Researcher: The target is the UPF0178 protein NCTC12905_00188 from Alphaproteobacteria: MRESQGTNIPIKSAITLLIDADACPVKDEVYRVMQRYQLKTFVVANRFFPLPDEPLIERVVVSGEFNCADDWIIEHVHEASVVITSDIPLAARVVKAGGFCLSPTGRIFDVNSIGQALAMRNLMEDLRGQGNITGGPRPFCRKDRSAFLSALDLVIQRLKRRGY

The starting minibinder is: SEREQFEELFERAADLALDEGGFDDEDPTEADLEIMLRAVFLFQSAQSPAAKRYFERHREELEREYRERIRERYRELAAQ

Predicted structure:
Amino acid sequence: MRESQGTNIPIKSAITLLIDADACPVKDEVYRVMQRYQLKTFVVANRFFPLPDEPLIERVVVSGEFNCADDWIIEHVHEASVVITSDIPLAARVVKAGGFCLSPTGRIFDVNSIGQALAMRNLMEDLRGQGNITGGPRPFCRKDRSAFLSALDLVIQRLKRRGY
Amino acid sequence: SEREQFEELFERAADLALDEGGFDDEDPTEADLEIMLRAVFLFQSAQSPAAKRYFERHREELEREYRERIRERYRELAAQ
């Protein structure tokens, strides 16, 4: 009987990584870390991307309409999940759902900081768009990769100390 | 005092703005500093009526002095 899986049996969550892959500049960095720690990793996107030939990496292709990738991520996040995204509204939903969220620039979001980060981001985006300010936000850079790797390692180590 | 409360809130808001700013390996440009300074002062004013009043009373002085303080904080964080 194909429905023999016991969904009512308590299962301890394993550390999982979820990449919001559309416009993610640190996919290779995530792959290096997941290989070192041997972590299940979902690459979620609204289109096909080439991925490494790695059994722990799973491609998730969603519809390109509205927030389908965000919705998939939120449906699958749990207390041992680490979501990588630059989308602050998604990050807020992840934290509310109990997961960890990390930006490509190495920021770790939590309940206390997400509202302030969103407010500051919106202020700076608004000021950059007023036309009187030149030199808007800089592109993603090499220093951000190092900061990201350090932050991801820290979050994984934190989860491992909690017994995951 | 209002000044001490303003200075404490400035430091926290500046750190947050530097986290959101996304700079390359070099020092912020003058345009970057202007954006950050304006965002920090607006953020402070939204968090504290006392900070808003203090800023409005001392605007030009604070805009001159605190641009260098944001640059100094950037250098401190980059050295970590």

Modeller: All structures and outcomes here are computed predictions of the interface, not measurements.

Researcher: The starting design is our parent, and without a reliable pose its contacts are unknown. With G22→Y and F23→D in a binder loop, is it a weaker or stronger predicted partner?

Modeller: Apparently neither, so the parent stays. Y22 rests against target R138 and D23 grazes P139, with no evident benefit.

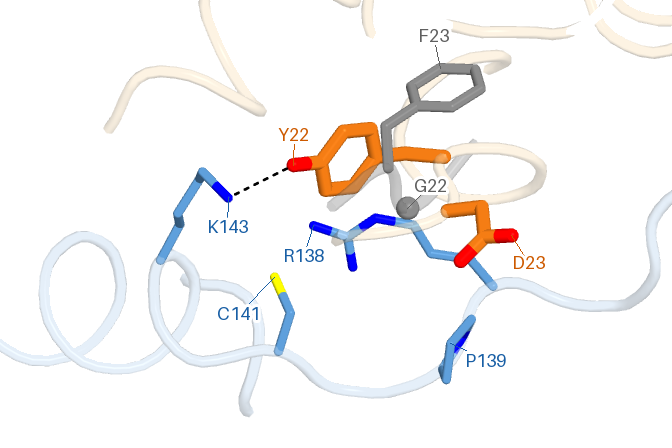
G22→Y and F23→D near target R138, P139, C141 and K143, with old side chains gray, new ones orange and target residues blue. Throughout, dashed lines are the polar contacts of just the one model drawn; the text counts only contacts that most of the models share.

Researcher: Does D19→G, in the binder's first helix, sacrifice predicted binding strength?

Modeller: No, modelled strength is preserved, and the parent is unchanged. G19 only brushes target R107. An undocked parent may have little to lose.

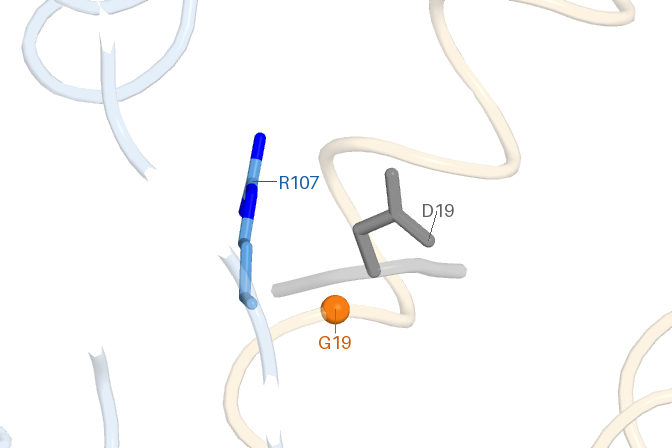
D19→G beside target R107.

Researcher: How do L16→D in the first helix and R38→L in the second change predicted affinity?

Modeller: They probably lower it, so both are dropped. This variant also lacks a dependable pose, so contacts cannot explain the decline.

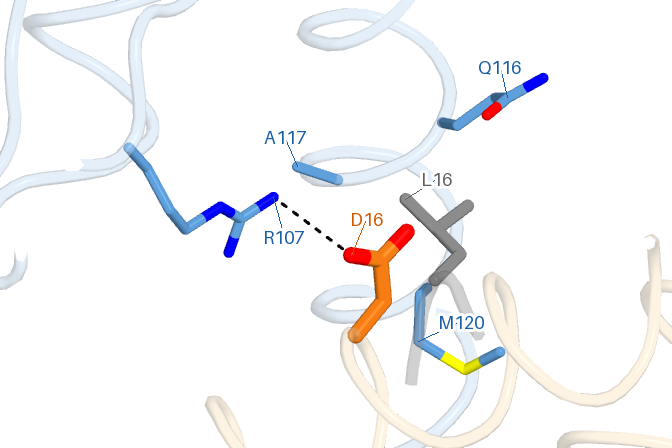
L16→D with target R107, Q116, A117 and M120.

Researcher: Is R38→K alone likely to hurt the interaction?

Modeller: No, the predicted interaction stays about the same, and we keep arginine. Lysine retains the positive charge and only skims target L127.

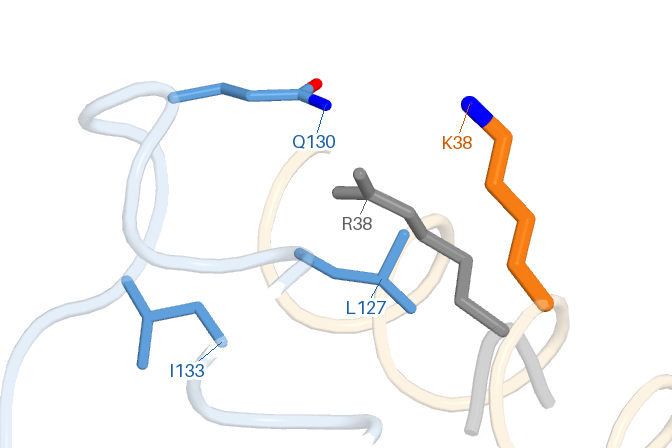
R38→K near target L127, Q130 and I133.

Researcher: Predict the consequence of L18→F, in the first helix, for target engagement.

Modeller: Much stronger predicted engagement, and this variant becomes the parent. It now docks convincingly, yet F18 makes only glancing contact with target P137 and R138, too little to explain the gain. The larger aromatic side chain may help settle the binder's own packing.

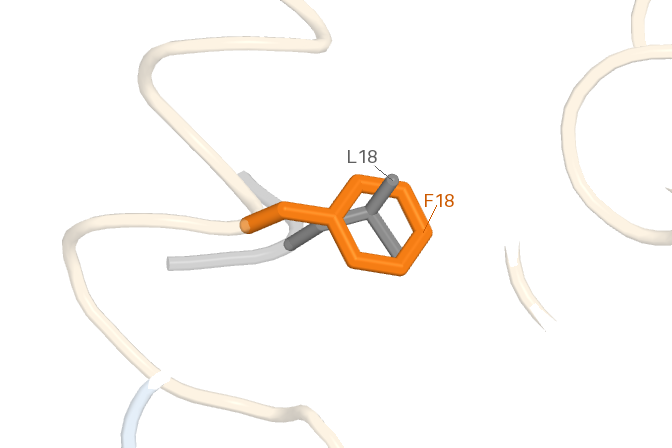
L18→F, with the old binder laid onto the new pose and no target residue close enough to draw.

Researcher: Binder R12, in the first helix, and D24, in the loop after it, have no consistent target contacts. Do R12→I and D24→P make a weaker or stronger partner?

Modeller: Stronger, the prediction suggests, and both carry forward. I12 still makes no lasting contact, P24 grazes target G135, and binder E20 now packs against target R121. Proline may stiffen the loop, but neither mutation can be credited separately.

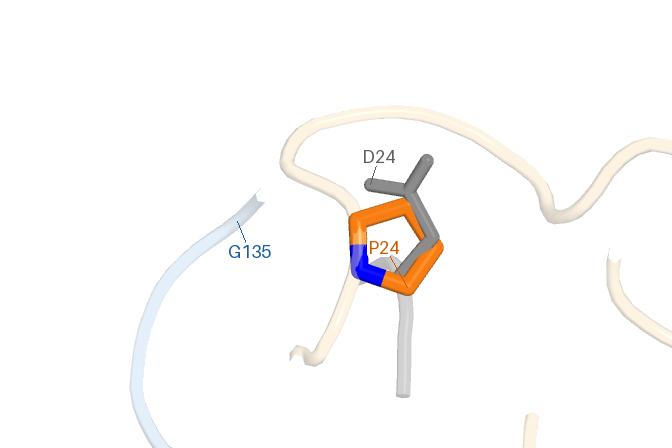
D24→P beside target G135.

Researcher: Binder A39, in the second helix, lightly touches target M120, L123, M124 and L127. Does A39→V sacrifice binding strength?

Modeller: No, predicted strength holds level, and alanine stays. Valine fits more snugly against that hydrophobic patch, while binder F23 gains target P137 and binder I35 gains N132. However, binder E20 loses its salt bridge to R121, and binder M36 loses its packing on M124. The gains and losses may cancel.

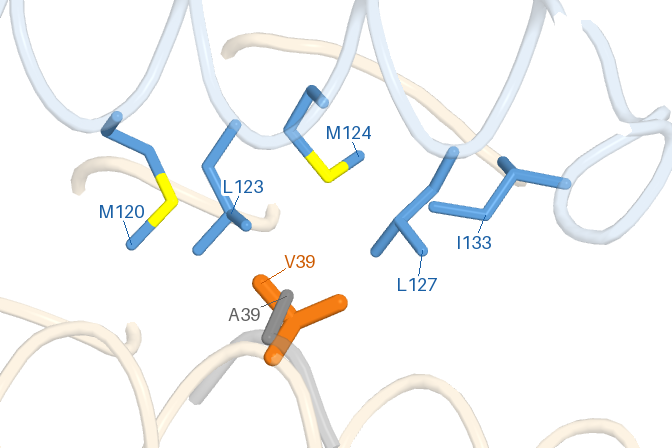
A39→V with target M120, L123, M124, L127 and I133.

Researcher: Binder L16 packs against target Q116, A117 and M120, while binder G22 skims R128 and the loop from I133 to G136. How do L16→A and G22→H change affinity?

Modeller: They lower predicted affinity sharply, so the parent stands. No reliable pose remains. Alanine may leave a gap against the target helix, and histidine may crowd the target loop, but either could be responsible.

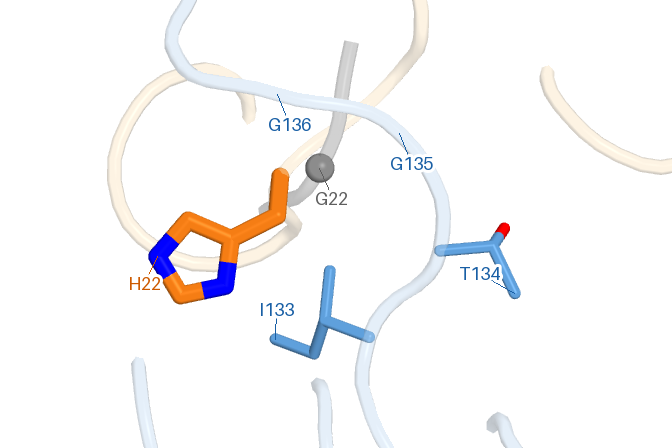
G22→H near target I133, T134, G135 and G136, with the variant laid onto the parent's pose.

Researcher: Binder D19 forms salt bridges with target R107 and R138. Binder E20 forms one with R121 and packs against it and M120. Are D19→V and E20→R likely to hurt?

Modeller: Yes, the predicted interaction suffers badly, and neither is kept. The pose becomes uncertain. Removing two acids and adding a positive charge plausibly clashes with this arginine-rich surface, though the mutations' shares are unknown.

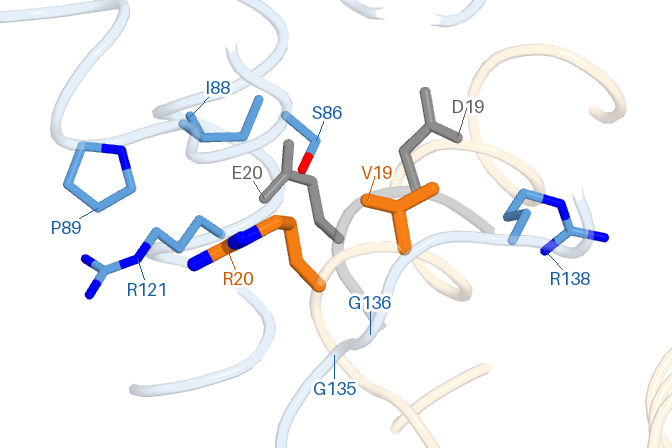
D19→V and E20→R with target S86, I88, R121, G136 and R138.

Researcher: Binder A13, in the first helix, grazes target M120. Binder F23 lies against R138 and P139, with a backbone hydrogen bond to G136. Predict the consequence of A13→H and F23→A.

Modeller: Far weaker computed engagement, so we discard both. H13 still only grazes M120, while A23 has no stable contact. The ring may anchor the loop in this docked parent, though the earlier variant containing F23→D cost nothing in the undocked one. Histidine could also contribute.

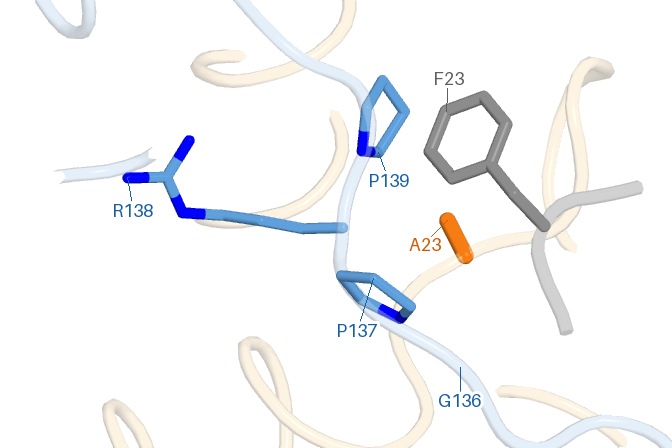
F23→A beside target G136, P137, R138 and P139.

Researcher: Binder F43, in the second helix, packs against target Q116, A119, M120 and L123. Is the F43→N variant a weaker or stronger partner?

Modeller: Much stronger, as modelled, and it becomes the parent. N43 hydrogen bonds to both the side chain and backbone of Q116 while still touching M120. Elsewhere, binder D15 gains a salt bridge to R107, D19 a hydrogen bond to T105, and I35 packing on N132. Binder E20 loses its bridge to R121, and L42 leaves L123. A small amide probably satisfies Q116 and lets the binder seat differently.

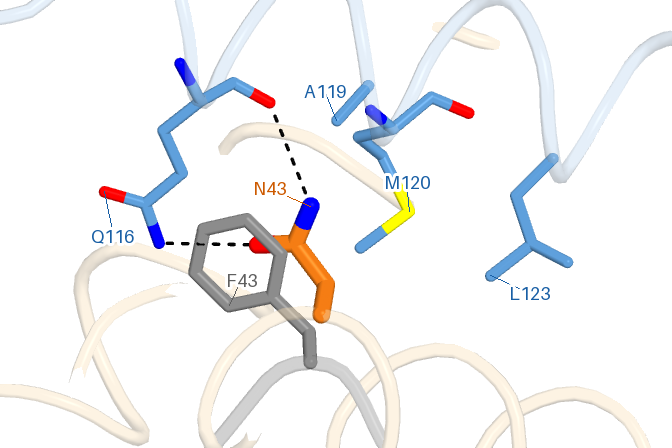
F43→N with target Q116, A119, M120 and L123.

Researcher: Does N43→L, replacing that hydrogen-bonding partner of target Q116, sacrifice binding strength?

Modeller: Yes, a great deal of predicted strength is lost, so asparagine stays. Leucine packs against target A119, M120 and L123, and binder R38 and L42 reach L127 and L123, respectively. But the Q116 bonds vanish, as do binder D15's link to R107, D19's to T105 and E20's backbone hydrogen bond to R128. Leucine resembles asparagine in size, so polarity appears to matter here.

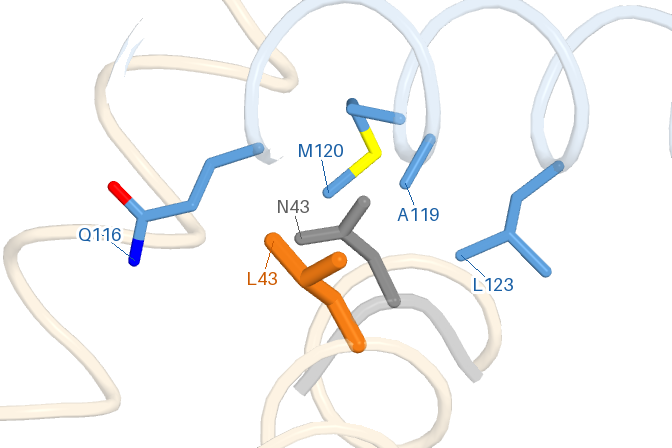
N43→L with target Q116, A119, M120 and L123.

Researcher: Binder I12 brushes target R107 and Q116, and binder F18 brushes R138. How do I12→Q and F18→V change affinity?

Modeller: Predicted affinity falls steeply, and the parent remains. Q12 grazes Q116, V18 makes a backbone hydrogen bond with R138, and binder E20 reaches I88. Binder D15 loses R107, and G22 loses its backbone bond to G136. The drop fits a structural role for F18, but the change at 12 is not ruled out.

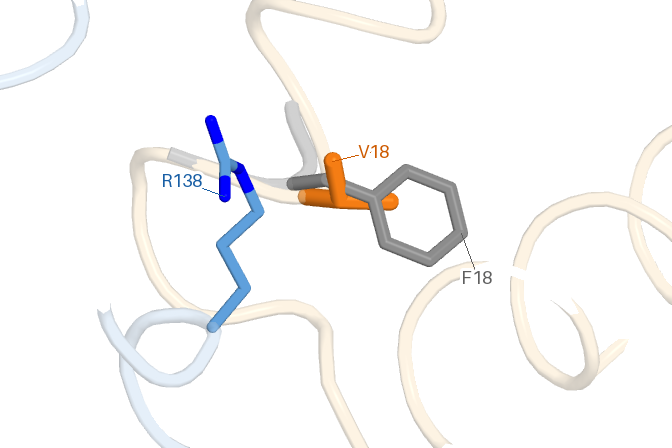
F18→V beside target R138.

Researcher: Binder L16 now sits against target R107, Q116, A117 and M120. Is L16→M likely to hurt?

Modeller: No, the modelled interaction is about the same, and leucine stays. Methionine covers the same residues, suggesting that another sizeable hydrophobic side chain serves. Binder D19 gains packing on R107 while D15 loses its salt bridge there, so that bridge seems dispensable in this variant.

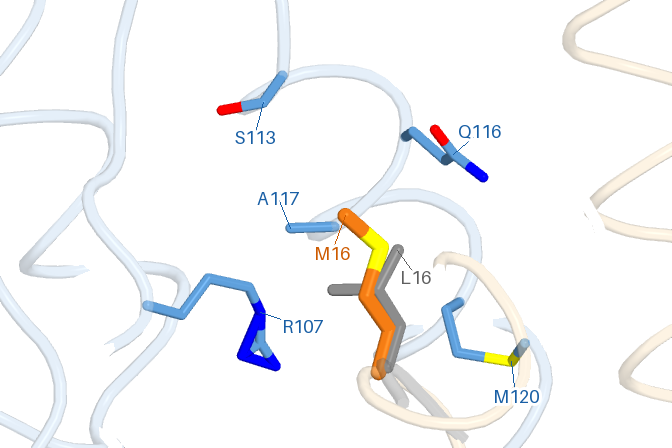
L16→M with target R107, S113, Q116, A117 and M120.

Researcher: Binder E20 packs against target R121 and M124 and has a backbone hydrogen bond to R128. Predict the consequence of E20→R alone.

Modeller: Weaker predicted engagement, so glutamate stays. R20 keeps those contacts, reaches I88 and hydrogen bonds to the backbone of S86, while binder D32 bonds to T134. However, binder D15 loses R107 and D19 loses its bond to T105. A positive charge near target R121 and R128 may be unfavorable despite the added contacts.

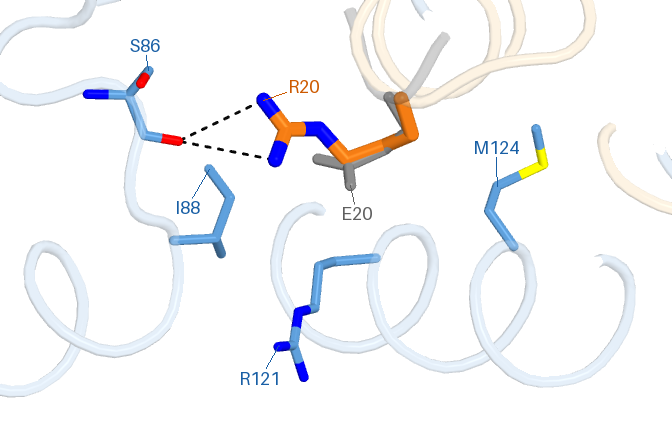
E20→R with target S86, I88, R121 and M124.

Researcher: Which design comes out best overall?

Modeller: The one carrying R12→I, L18→F, D24→P and F43→N, which has a confident pose and is predicted to bind far better than the start: SEREQFEELFEIAADLAFDEGGFPDEDPTEADLEIMLRAVFLNQSAQSPAAKRYFERHREELEREYRERIRERYRELAAQ

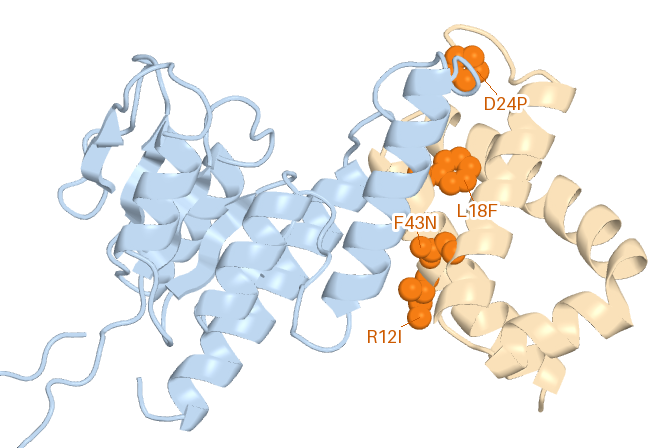
The final complex, with the target pale blue, the binder pale orange and side chains that differ from the start as orange spheres.

Researcher: What does this target want from a binder?

Modeller: The predictions favor a small polar amide at binder position 43, hydrogen bonding to target Q116, and phenylalanine at 18, which probably acts indirectly. Leucine or methionine at 16, with A17, M36 and alanine or valine at 39, covers the target helix around M120, L123 and M124. Acids at 15, 19 and 20 suit target R107, R138 and R121. Binder G22 and F23 meet the target loop through backbone bonds to G136, with the ring lying along P137 to P139. I12 and P24 are favored as a pair.

The predictions argue against leucine or phenylalanine at 43 and arginine at 20. On less certain evidence from paired mutations, they also discourage shrinking 16, 18 or 23, enlarging 22, or removing the acid at 19. Extra packing brings no predicted gain in these variants when polar contacts are lost in exchange.